# Designing a minibinder against steroid Delta-isomerase

This site on steroid Delta-isomerase poses a mixed chemical problem. It presents a strand with backbone groups available for hydrogen bonding, along with nonpolar side chains interspersed with arginines and glutamates. A binder has to cover the greasy surface without cutting polar groups off from water and leaving them unpartnered.

Target sequence: MPSRDEICAVVDSYVKLLGSHQIDELMELFHQGAVQHEPVGVRTNRGFDEIRAFFAESEDTPFTVSLLTPVTVVGKFAAMQMRVEREGLEDFASTDLFEFDDNCKILSITAVPDIKALIP

Starting minibinder, 89 residues: SEDEKLDYKLEVYVIRKKGGKTKKILVIQKPITEKEAKKIEGPDAEDVYELALEVAELKPGGISSPDKVIIRILKILEDKDEIIAEIER

Predicted structure:
Amino acid sequence: MPSRDEICAVVDSYVKLLGSHQIDELMELFHQGAVQHEPVGVRTNRGFDEIRAFFAESEDTPFTVSLLTPVTVVGKFAAMQMRVEREGLEDFASTDLFEFDDNCKILSITAVPDIKALIP
Amino acid sequence: SEDEKLDYKLEVYVIRKKGGKTKKILVIQKPITEKEAKKIEGPDAEDVYELALEVAELKPGGISSPDKVIIRILKILEDKDEIIAEIER
Repeated sequence: MPSRDEICAVVDSYVKLLGSHQIDELMELFHQGAVQHEPVGVRTNRGFDEIRAFFAESEDTPFTVSLLTPVTVVGKFAAMQMRVEREGLEDFASTDLFEFDDNCKILSITAVPDIKALIP
Repeated sequence: SEDEKLDYKLEVYVIRKKGGKTKKILVIQKPITEKEAKKIEGPDAEDVYELALEVAELKPGGISSPDKVIIRILKILEDKDEIIAEIER
């Protein structure tokens, strides 16, 4: 069972590595059989190759990522909401639910992104 | 029941044509039932198109106003996935 502090550190690393386009290091946070629902109900990426391909689709676009909420943790699960900013498109928020294994590797991410949540 | 089997797959792409180059980006990929597949070929095609446009913007390197949307329905087979329908918008 990973500790709360370990889980929070991984979620913070996820946000940092995503926003700095460090895909190799980002993939190190994942269990090799991880499943990414991004967006949930829309696109499912299974395993390293598909998850890496998803992140690579944005590697040439400058963007920043920051937390909008604290990271919440219960058991081996965490949730947070983050803001993504990029030029030429409106910012969006994504609410992400993470599941971890006993080594604190990401087993799954379920993402709920929305542009309209940030429009006053 | 047979109506709940996920024997089909929905793949939707957006196309951006710029400077003689074509960029094709996967925006929807999920298993679907046969019943869902039939609806997408008919009354639900517009809903899928609108979702594709929305989702295309919902990644950091998103695309607004793509030149084309390709809606593909595949039948999942043991050795391959077979394209059974393709709708372009």

All structures and changes in binding described here are computational predictions, not experimental observations.

The starting binder engages two areas. Its second strand runs beside target Val42, Arg43 and Thr44, making backbone hydrogen bonds through binder Leu26 and Gln29. The loop after its second helix sets Leu58 against target Pro113, Asp114 and Ile115, and Pro60 against target Ser58, Phe63 and Val84, while the loop backbone hydrogen-bonds to target Arg86.

Each variant is made from, and compared with, the baseline, meaning the best design so far. Changes always refer to the binder. Both chains start with a Glu57, so watch which one is meant.

1. Ile28Arg + Glu57Trp + Gly62Pro ranks far lower than the starting baseline. Originally, binder Ile28 rests on target Val42 and binder Glu57 on target Leu89, with Gly62 at the fringe of the interface. The variant cannot be placed reliably, so its contacts are unknown. Proline may restrict a loop that needs glycine's flexibility, but any of the changes could be responsible.

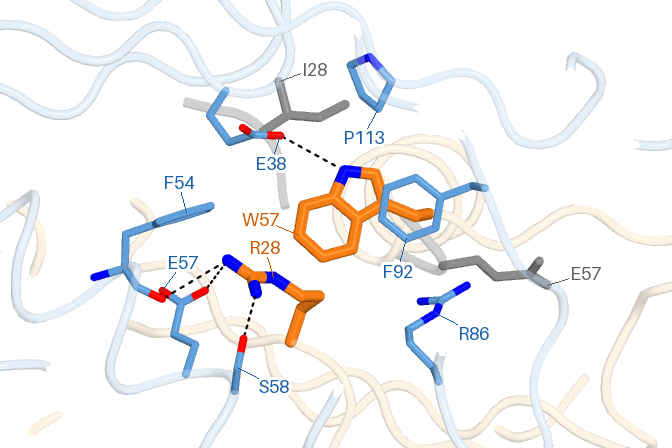
Glu57Trp and Ile28Arg with target Phe54, Arg86 and Phe92; in the close-ups, old side chains are gray, new ones orange and target residues blue. Throughout, dashed lines are the polar contacts of just the one model drawn; only those that persist from model to model count as bonds in the text.

2. Ile25Ala + Glu57Arg + Leu58Phe is predicted to destabilize the complex. Binder Arg57 keeps the backbone bond to target Arg86 and trades packing on target Leu89 for a salt bridge to target Glu90. Phe58 covers the same residues as leucine did, and Ala25 loses a faint contact with target Glu57. The new charge pair apparently fails to offset the combined costs.

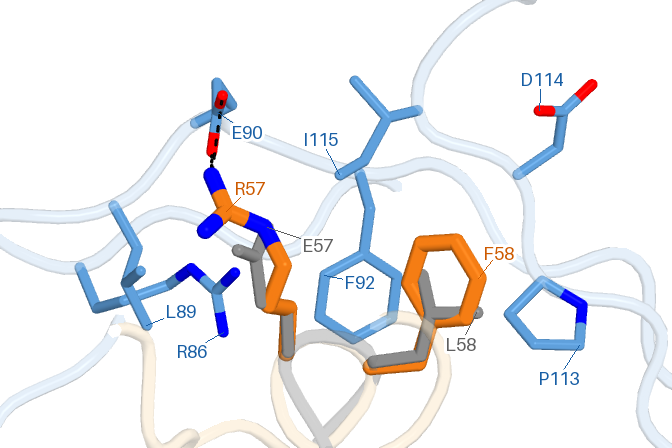
Leu58Phe and Glu57Arg among target Arg86, Glu90, Pro113 and Ile115.

3. Val55Phe + Leu58Met + Pro60Trp ranks worse. Phe55 retains valine's partners, but Met58 packs only on target Pro113, although it adds a backbone bond to target Arg86. Trp60 has no lasting contact where proline had both packing and a hydrogen bond. Binder residues 57 and 59 also release target Arg86, suggesting that the bulkier loop no longer seats well.

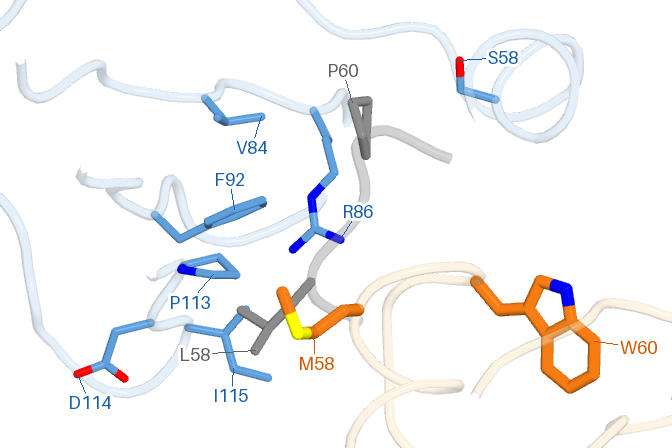
Leu58Met and Pro60Trp with target Val84, Arg86 and Pro113.

4. Gly62Trp + Ile63Tyr is computed to be strongly unfavorable. Both original residues only graze the target, and the new rings add no packing. The losses appear nearby: binder Glu57 leaves target Leu89, Lys59 loses its bond to target Arg86, and Pro60 leaves target Val84. Residues with little direct contact may still set the shape of a binding loop.

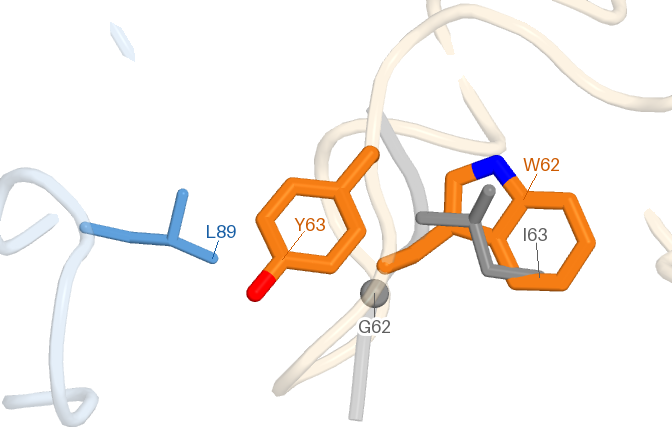
Gly62Trp and Ile63Tyr beside target Leu89.

5. With Ile25Asn + Pro60Val, the design ranks lower. Asn25 makes no persistent contact, and Val60 merely brushes target Leu89, giving up proline's packing and its bond to target Arg86. The binder also shifts on the target. Valine is nonpolar and close to proline in size, so the ring's shape and backbone restraint may be what is missing.

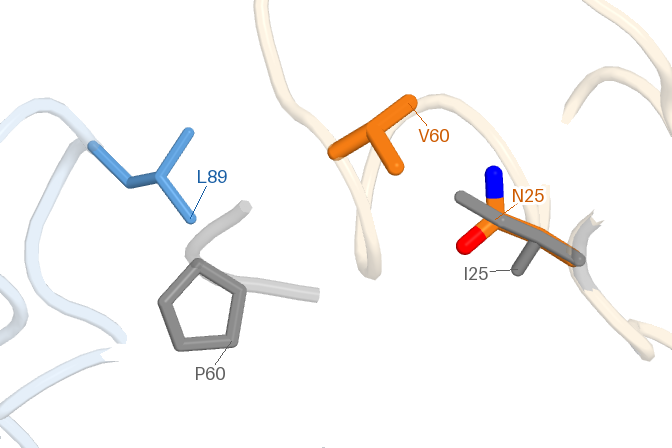
Pro60Val and Ile25Asn with target Leu89, the old binder superimposed on the new pose.

6. Lys59Gln + Gly61Ser + Gly62Asp ranks far worse. In the baseline, Lys59 forms a salt bridge with target Glu57, and the Gly61 backbone bonds to target Ser58. No trustworthy arrangement emerges for the variant, so contacts cannot explain the result. Replacing both glycines plausibly hinders the loop's turn, since glycine adopts backbone angles that other residues resist.

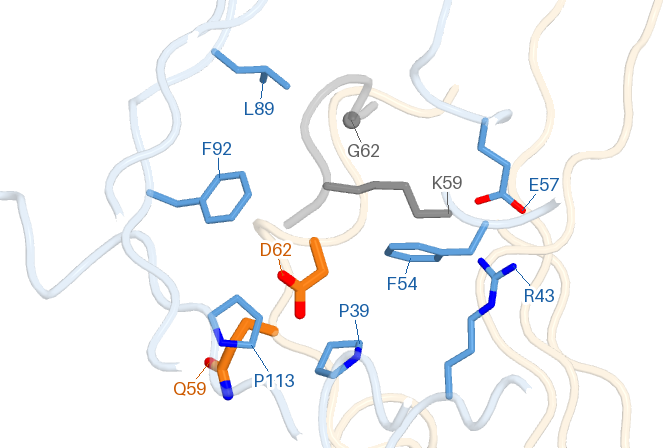
Lys59Gln and Gly62Asp, overlaid on the earlier pose, with target Arg43, Phe54, Glu57 and Leu89.

7. Lys30Val + Lys59Asp + Gly61Asn is computed to be unfavorable. Val30 exchanges a hydrogen bond to target Gly41 for packing on target Val42. Asp59 puts a negative charge beside target Glu57, where lysine offered attraction. Asn61 bonds to target Glu57 and Thr61, but binder Pro60 loses target Val84 and Arg86. Repulsion and a disturbed loop could both contribute.

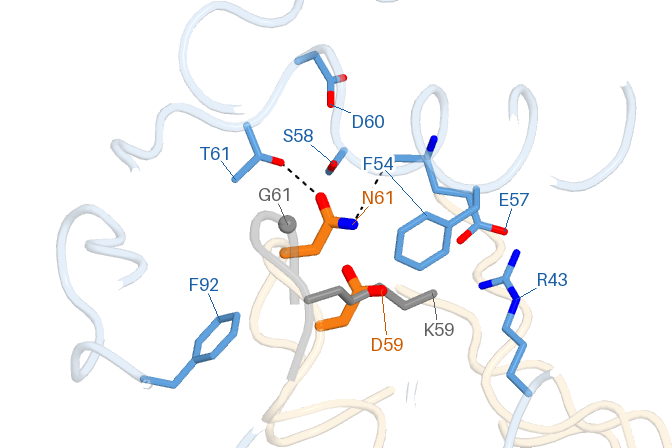
Lys59Asp and Gly61Asn near target Arg43, Glu57, Ser58 and Thr61.

8. Ile28Ala + Lys59Gln ranks about level, and the starting design remains the baseline. Ala28 still reaches target Val42. Gln59 gives up the salt bridge to target Glu57, but it also removes a positive charge from beside target Arg43 and packs against target Phe54. These effects may roughly cancel, as either charge at this position has a like-charged neighbor.

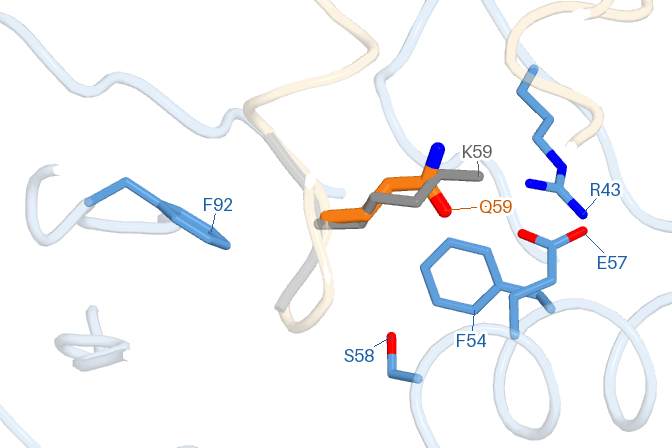
Lys59Gln with target Arg43, Phe54 and Glu57.

9. Pro31Glu + Glu46Asp + Lys59Tyr is predicted to stabilize the complex and becomes the baseline. Tyr59 lies against target Pro39, Arg43 and Phe54 and keeps the backbone bond to target Arg86. Glu31 forms a salt bridge with target Arg46, where proline had no partner, while binder residue 46 stays off the interface. Binder Lys9 now pairs with target Glu50, and Gln29 bonds to target Asn45 and Glu50, though Gly61 releases target Ser58. Both the neutral ring and the polar network may help; their shares cannot be separated.

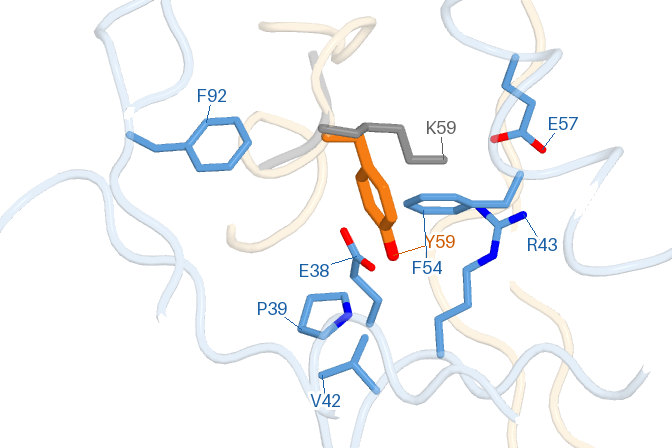
Lys59Tyr among target Pro39, Arg43, Phe54 and Glu57.

10. Lys9Leu + Leu58Pro + Tyr59Leu ranks far below this baseline. Leu9 cannot form the salt bridge to target Glu50, and the one between binder Glu31 and target Arg46 disappears too. Pro58 gains target Phe92 but leaves target Asp114 and Ile115, while Leu59 keeps target Phe54 but loses target Pro39 and Arg43. The penalty probably reflects both lost charge pairs and thinner packing.

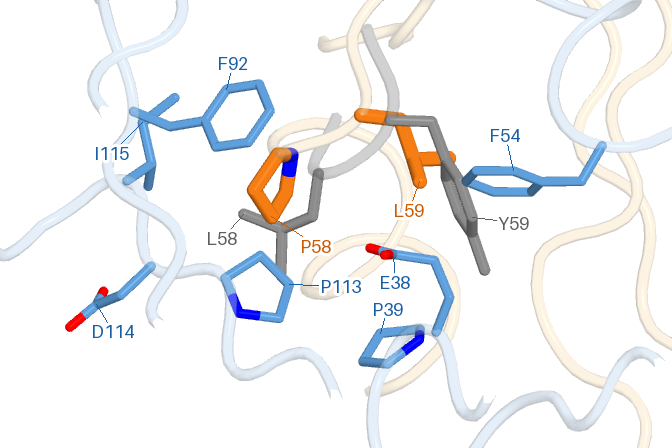
Tyr59Leu and Leu58Pro with target Pro39, Phe54, Phe92 and Pro113.

11. For Lys23Tyr + Leu26Gln, the computed effect is unfavorable. Gln26 preserves leucine's contacts with target Arg43 and adds a hydrogen bond, while Tyr23 loses a glancing contact with target Thr61. Elsewhere, binder Lys9 and Gln29 release target Glu50, and Glu31 releases target Arg46. A local gain seems to be outweighed by losses across the polar network.

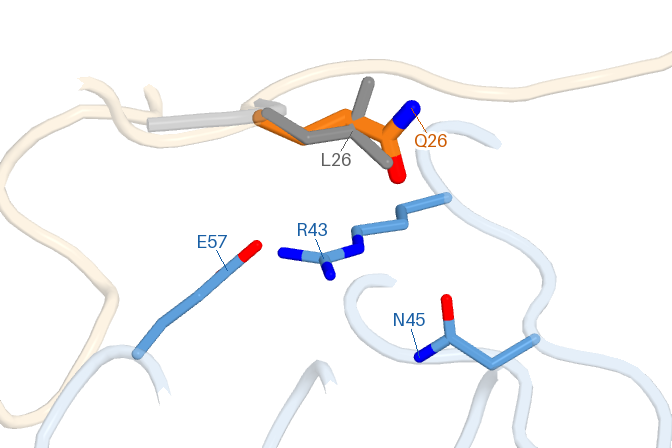
Leu26Gln beside target Arg43, Asn45 and Glu57.

12. Leu26Tyr + Pro60Tyr is predicted to destabilize the complex greatly. In this baseline, Pro60 nestles against target Phe63, Val84 and Phe92 and bonds to target Arg86. Tyr60 replaces all of that with a hydrogen bond to target Glu57, suggesting that it does not fit proline's space. Tyr26 keeps the backbone bond to target Arg43 but loses the packing there.

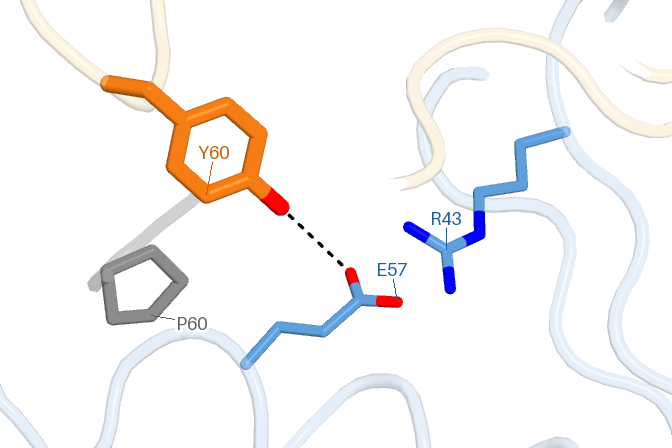
Pro60Tyr with target Arg43 and Glu57, the old binder superimposed on the new pose.

13. Ile15Glu + Arg16Lys + Ile25Leu ranks higher, and all three changes carry forward. Leu25 packs against target Glu57, which isoleucine only skimmed; even a charged side chain has methylene groups to rest on. Binder positions 15 and 16 have no steady target contact before or after. Leucine offers the visible explanation, but indirect effects of the other changes remain possible.

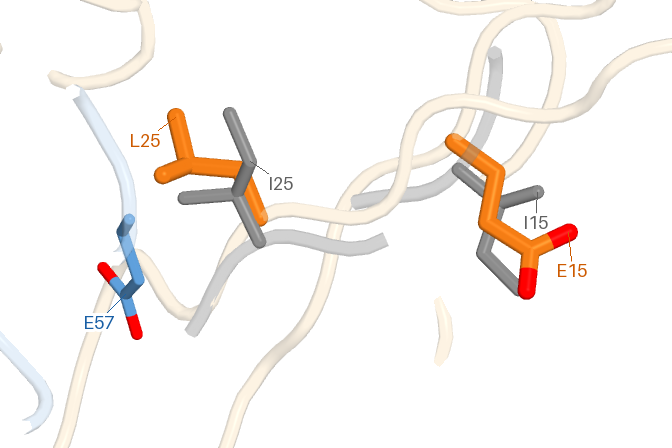
Ile25Leu and Ile15Glu with target Glu57.

14. Lys23Glu + Tyr59Leu ranks much worse. Leu59 again retains target Phe54 and the backbone bond to target Arg86 while losing target Pro39 and Arg43. Binder Glu57 also leaves target Leu89. Because Lys23 had only a marginal contact with target Thr61, leucine is the likelier cause, although the charge reversal at position 23 is not tested separately.

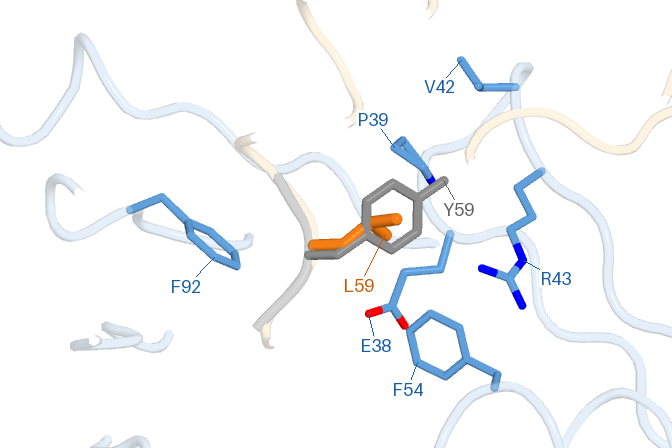
Tyr59Leu among target Pro39, Arg43 and Phe54.

15. Glu11Lys + Glu41Gln is computed to be favorable and gives the new baseline. Position 11 lies in the binder's first strand and position 41 in its first helix, and neither holds a target contact before or after. The changes make the binder's net charge more positive, but the contacts do not explain the gain.

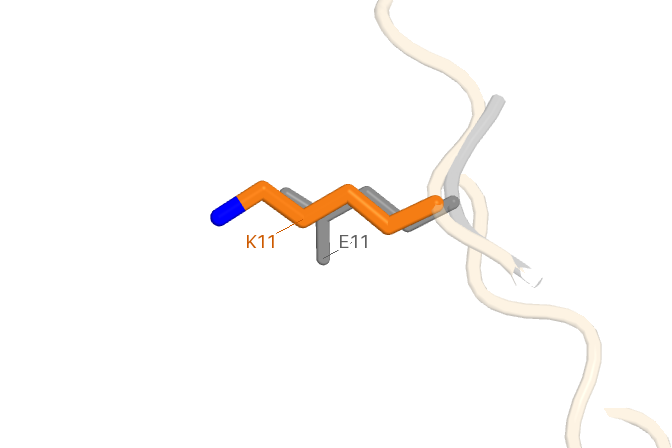
Glu11Lys, with no target residue near enough to draw.

16. Glu57Lys + Tyr59Asn leaves the ranking essentially unchanged and is not carried forward. Both positions keep their backbone bonds to target Arg86. Lys57 packs on target Ile115 in place of target Leu89, and Asn59 trades tyrosine's packing for a hydrogen bond to target Glu57. Added packing by binder Leu51, Val55 and Leu58 may compensate. In this combination, position 59 can do without an aromatic ring.

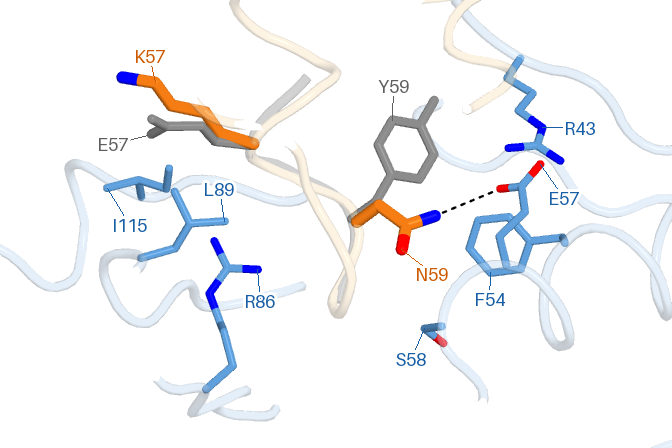
Tyr59Asn and Glu57Lys with target Phe54, Glu57, Arg86 and Ile115.

17. Leu25Met + Glu57Leu + Leu58Tyr ranks lower. Met25 scarcely reaches target Glu57, and Leu57 keeps its backbone bond but loses the packing on target Leu89. Tyr58 finds no partners beyond leucine's, while binder Pro60 loses its bond to target Arg86. As in variant 2, a ring at position 58 appears to add bulk without extending the interface.

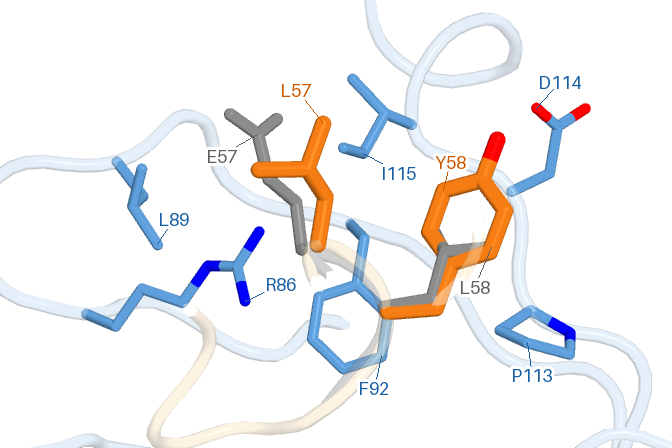
Leu58Tyr and Glu57Leu near target Arg86, Leu89, Pro113 and Ile115.

18. Ile28Asn + Gln29Val + Pro60Tyr is computed to be highly unfavorable. In the baseline, Ile28 covers target Val42, Gln29 bonds to the target strand and target Glu50, and Pro60 meets target Phe63 and Phe92. The variant's placement is too uncertain to read. Altering the strand and loop together may leave neither able to anchor the binder.

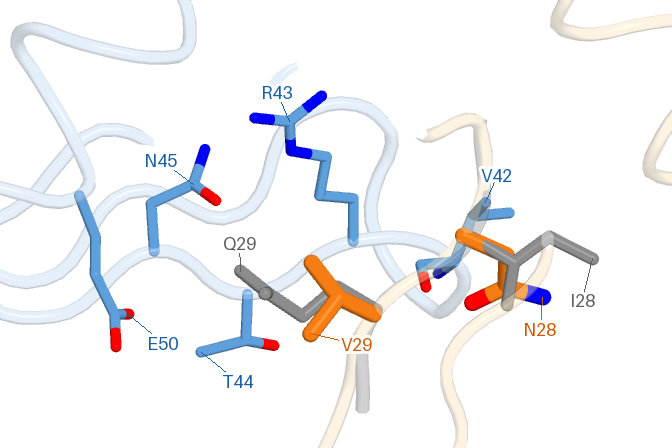
Gln29Val and Ile28Asn with target Val42, Thr44, Asn45 and Glu50.

19. Lys9Phe + Glu31Tyr is predicted to destabilize the complex. Lys9 only grazes target Glu50 in this baseline, and Phe9 does the same. The clearer difference is at binder position 31, where tyrosine rests against target Arg46 but cannot reproduce glutamate's salt bridge. This suggests that complementary charge is worth more here than packing.

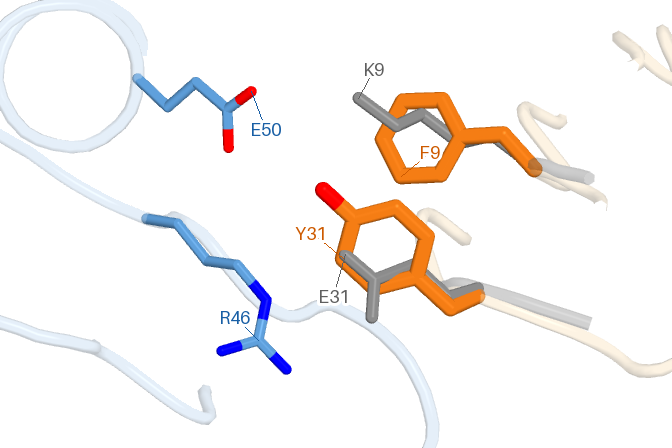
Glu31Tyr and Lys9Phe beside target Arg46 and Glu50.

The best design overall is variant 15, which ranks far higher than the start and has a confidently predicted interface. It carries Glu11Lys + Ile15Glu + Arg16Lys + Ile25Leu + Pro31Glu + Glu41Gln + Glu46Asp + Lys59Tyr.

Final sequence: SEDEKLDYKLKVYVEKKKGGKTKKLLVIQKEITEKEAKKIQGPDADDVYELALEVAELYPGGISSPDKVIIRILKILEDKDEIIAEIER

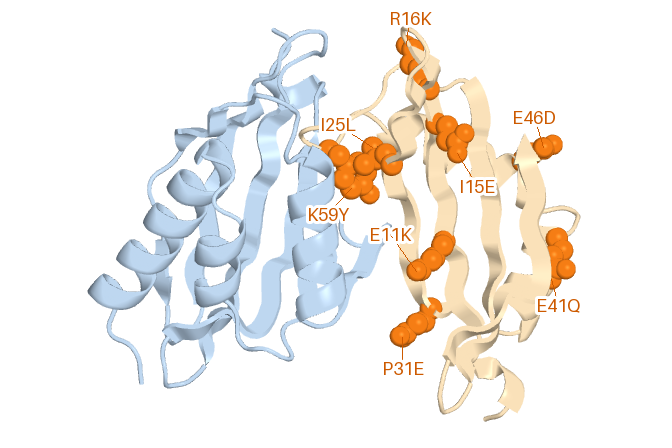
The whole final complex, with the target pale blue, the binder pale orange and side chains that differ from the start as orange spheres.

The predictions favor a binder that holds this target with both a strand and a loop, though each side-chain preference is inferred from changes made in groups. Along the strand, they favor backbone hydrogen bonds from positions 26 and 29, leucines at 25 and 26, and a nonpolar residue at 28, where alanine appears sufficient. They also favor glutamine at 29 to reach target Asn45 and Glu50, and an acidic side chain at 31 facing target Arg46. On the second helix, Val55 adds nonpolar cover for target Val42.

In the loop, the predictions favor backbone bonds to target Arg86, leucine at 58 and proline at 60 against the target's phenylalanines. Position 59 appears to suit an uncharged side chain with a polar group: tyrosine in the best design, with an amide as a plausible alternative. They argue against leucine or aspartate at 59, aromatic rings at 58, and replacing Pro60 or the glycines at 61 and 62, which probably preserve the loop's shape.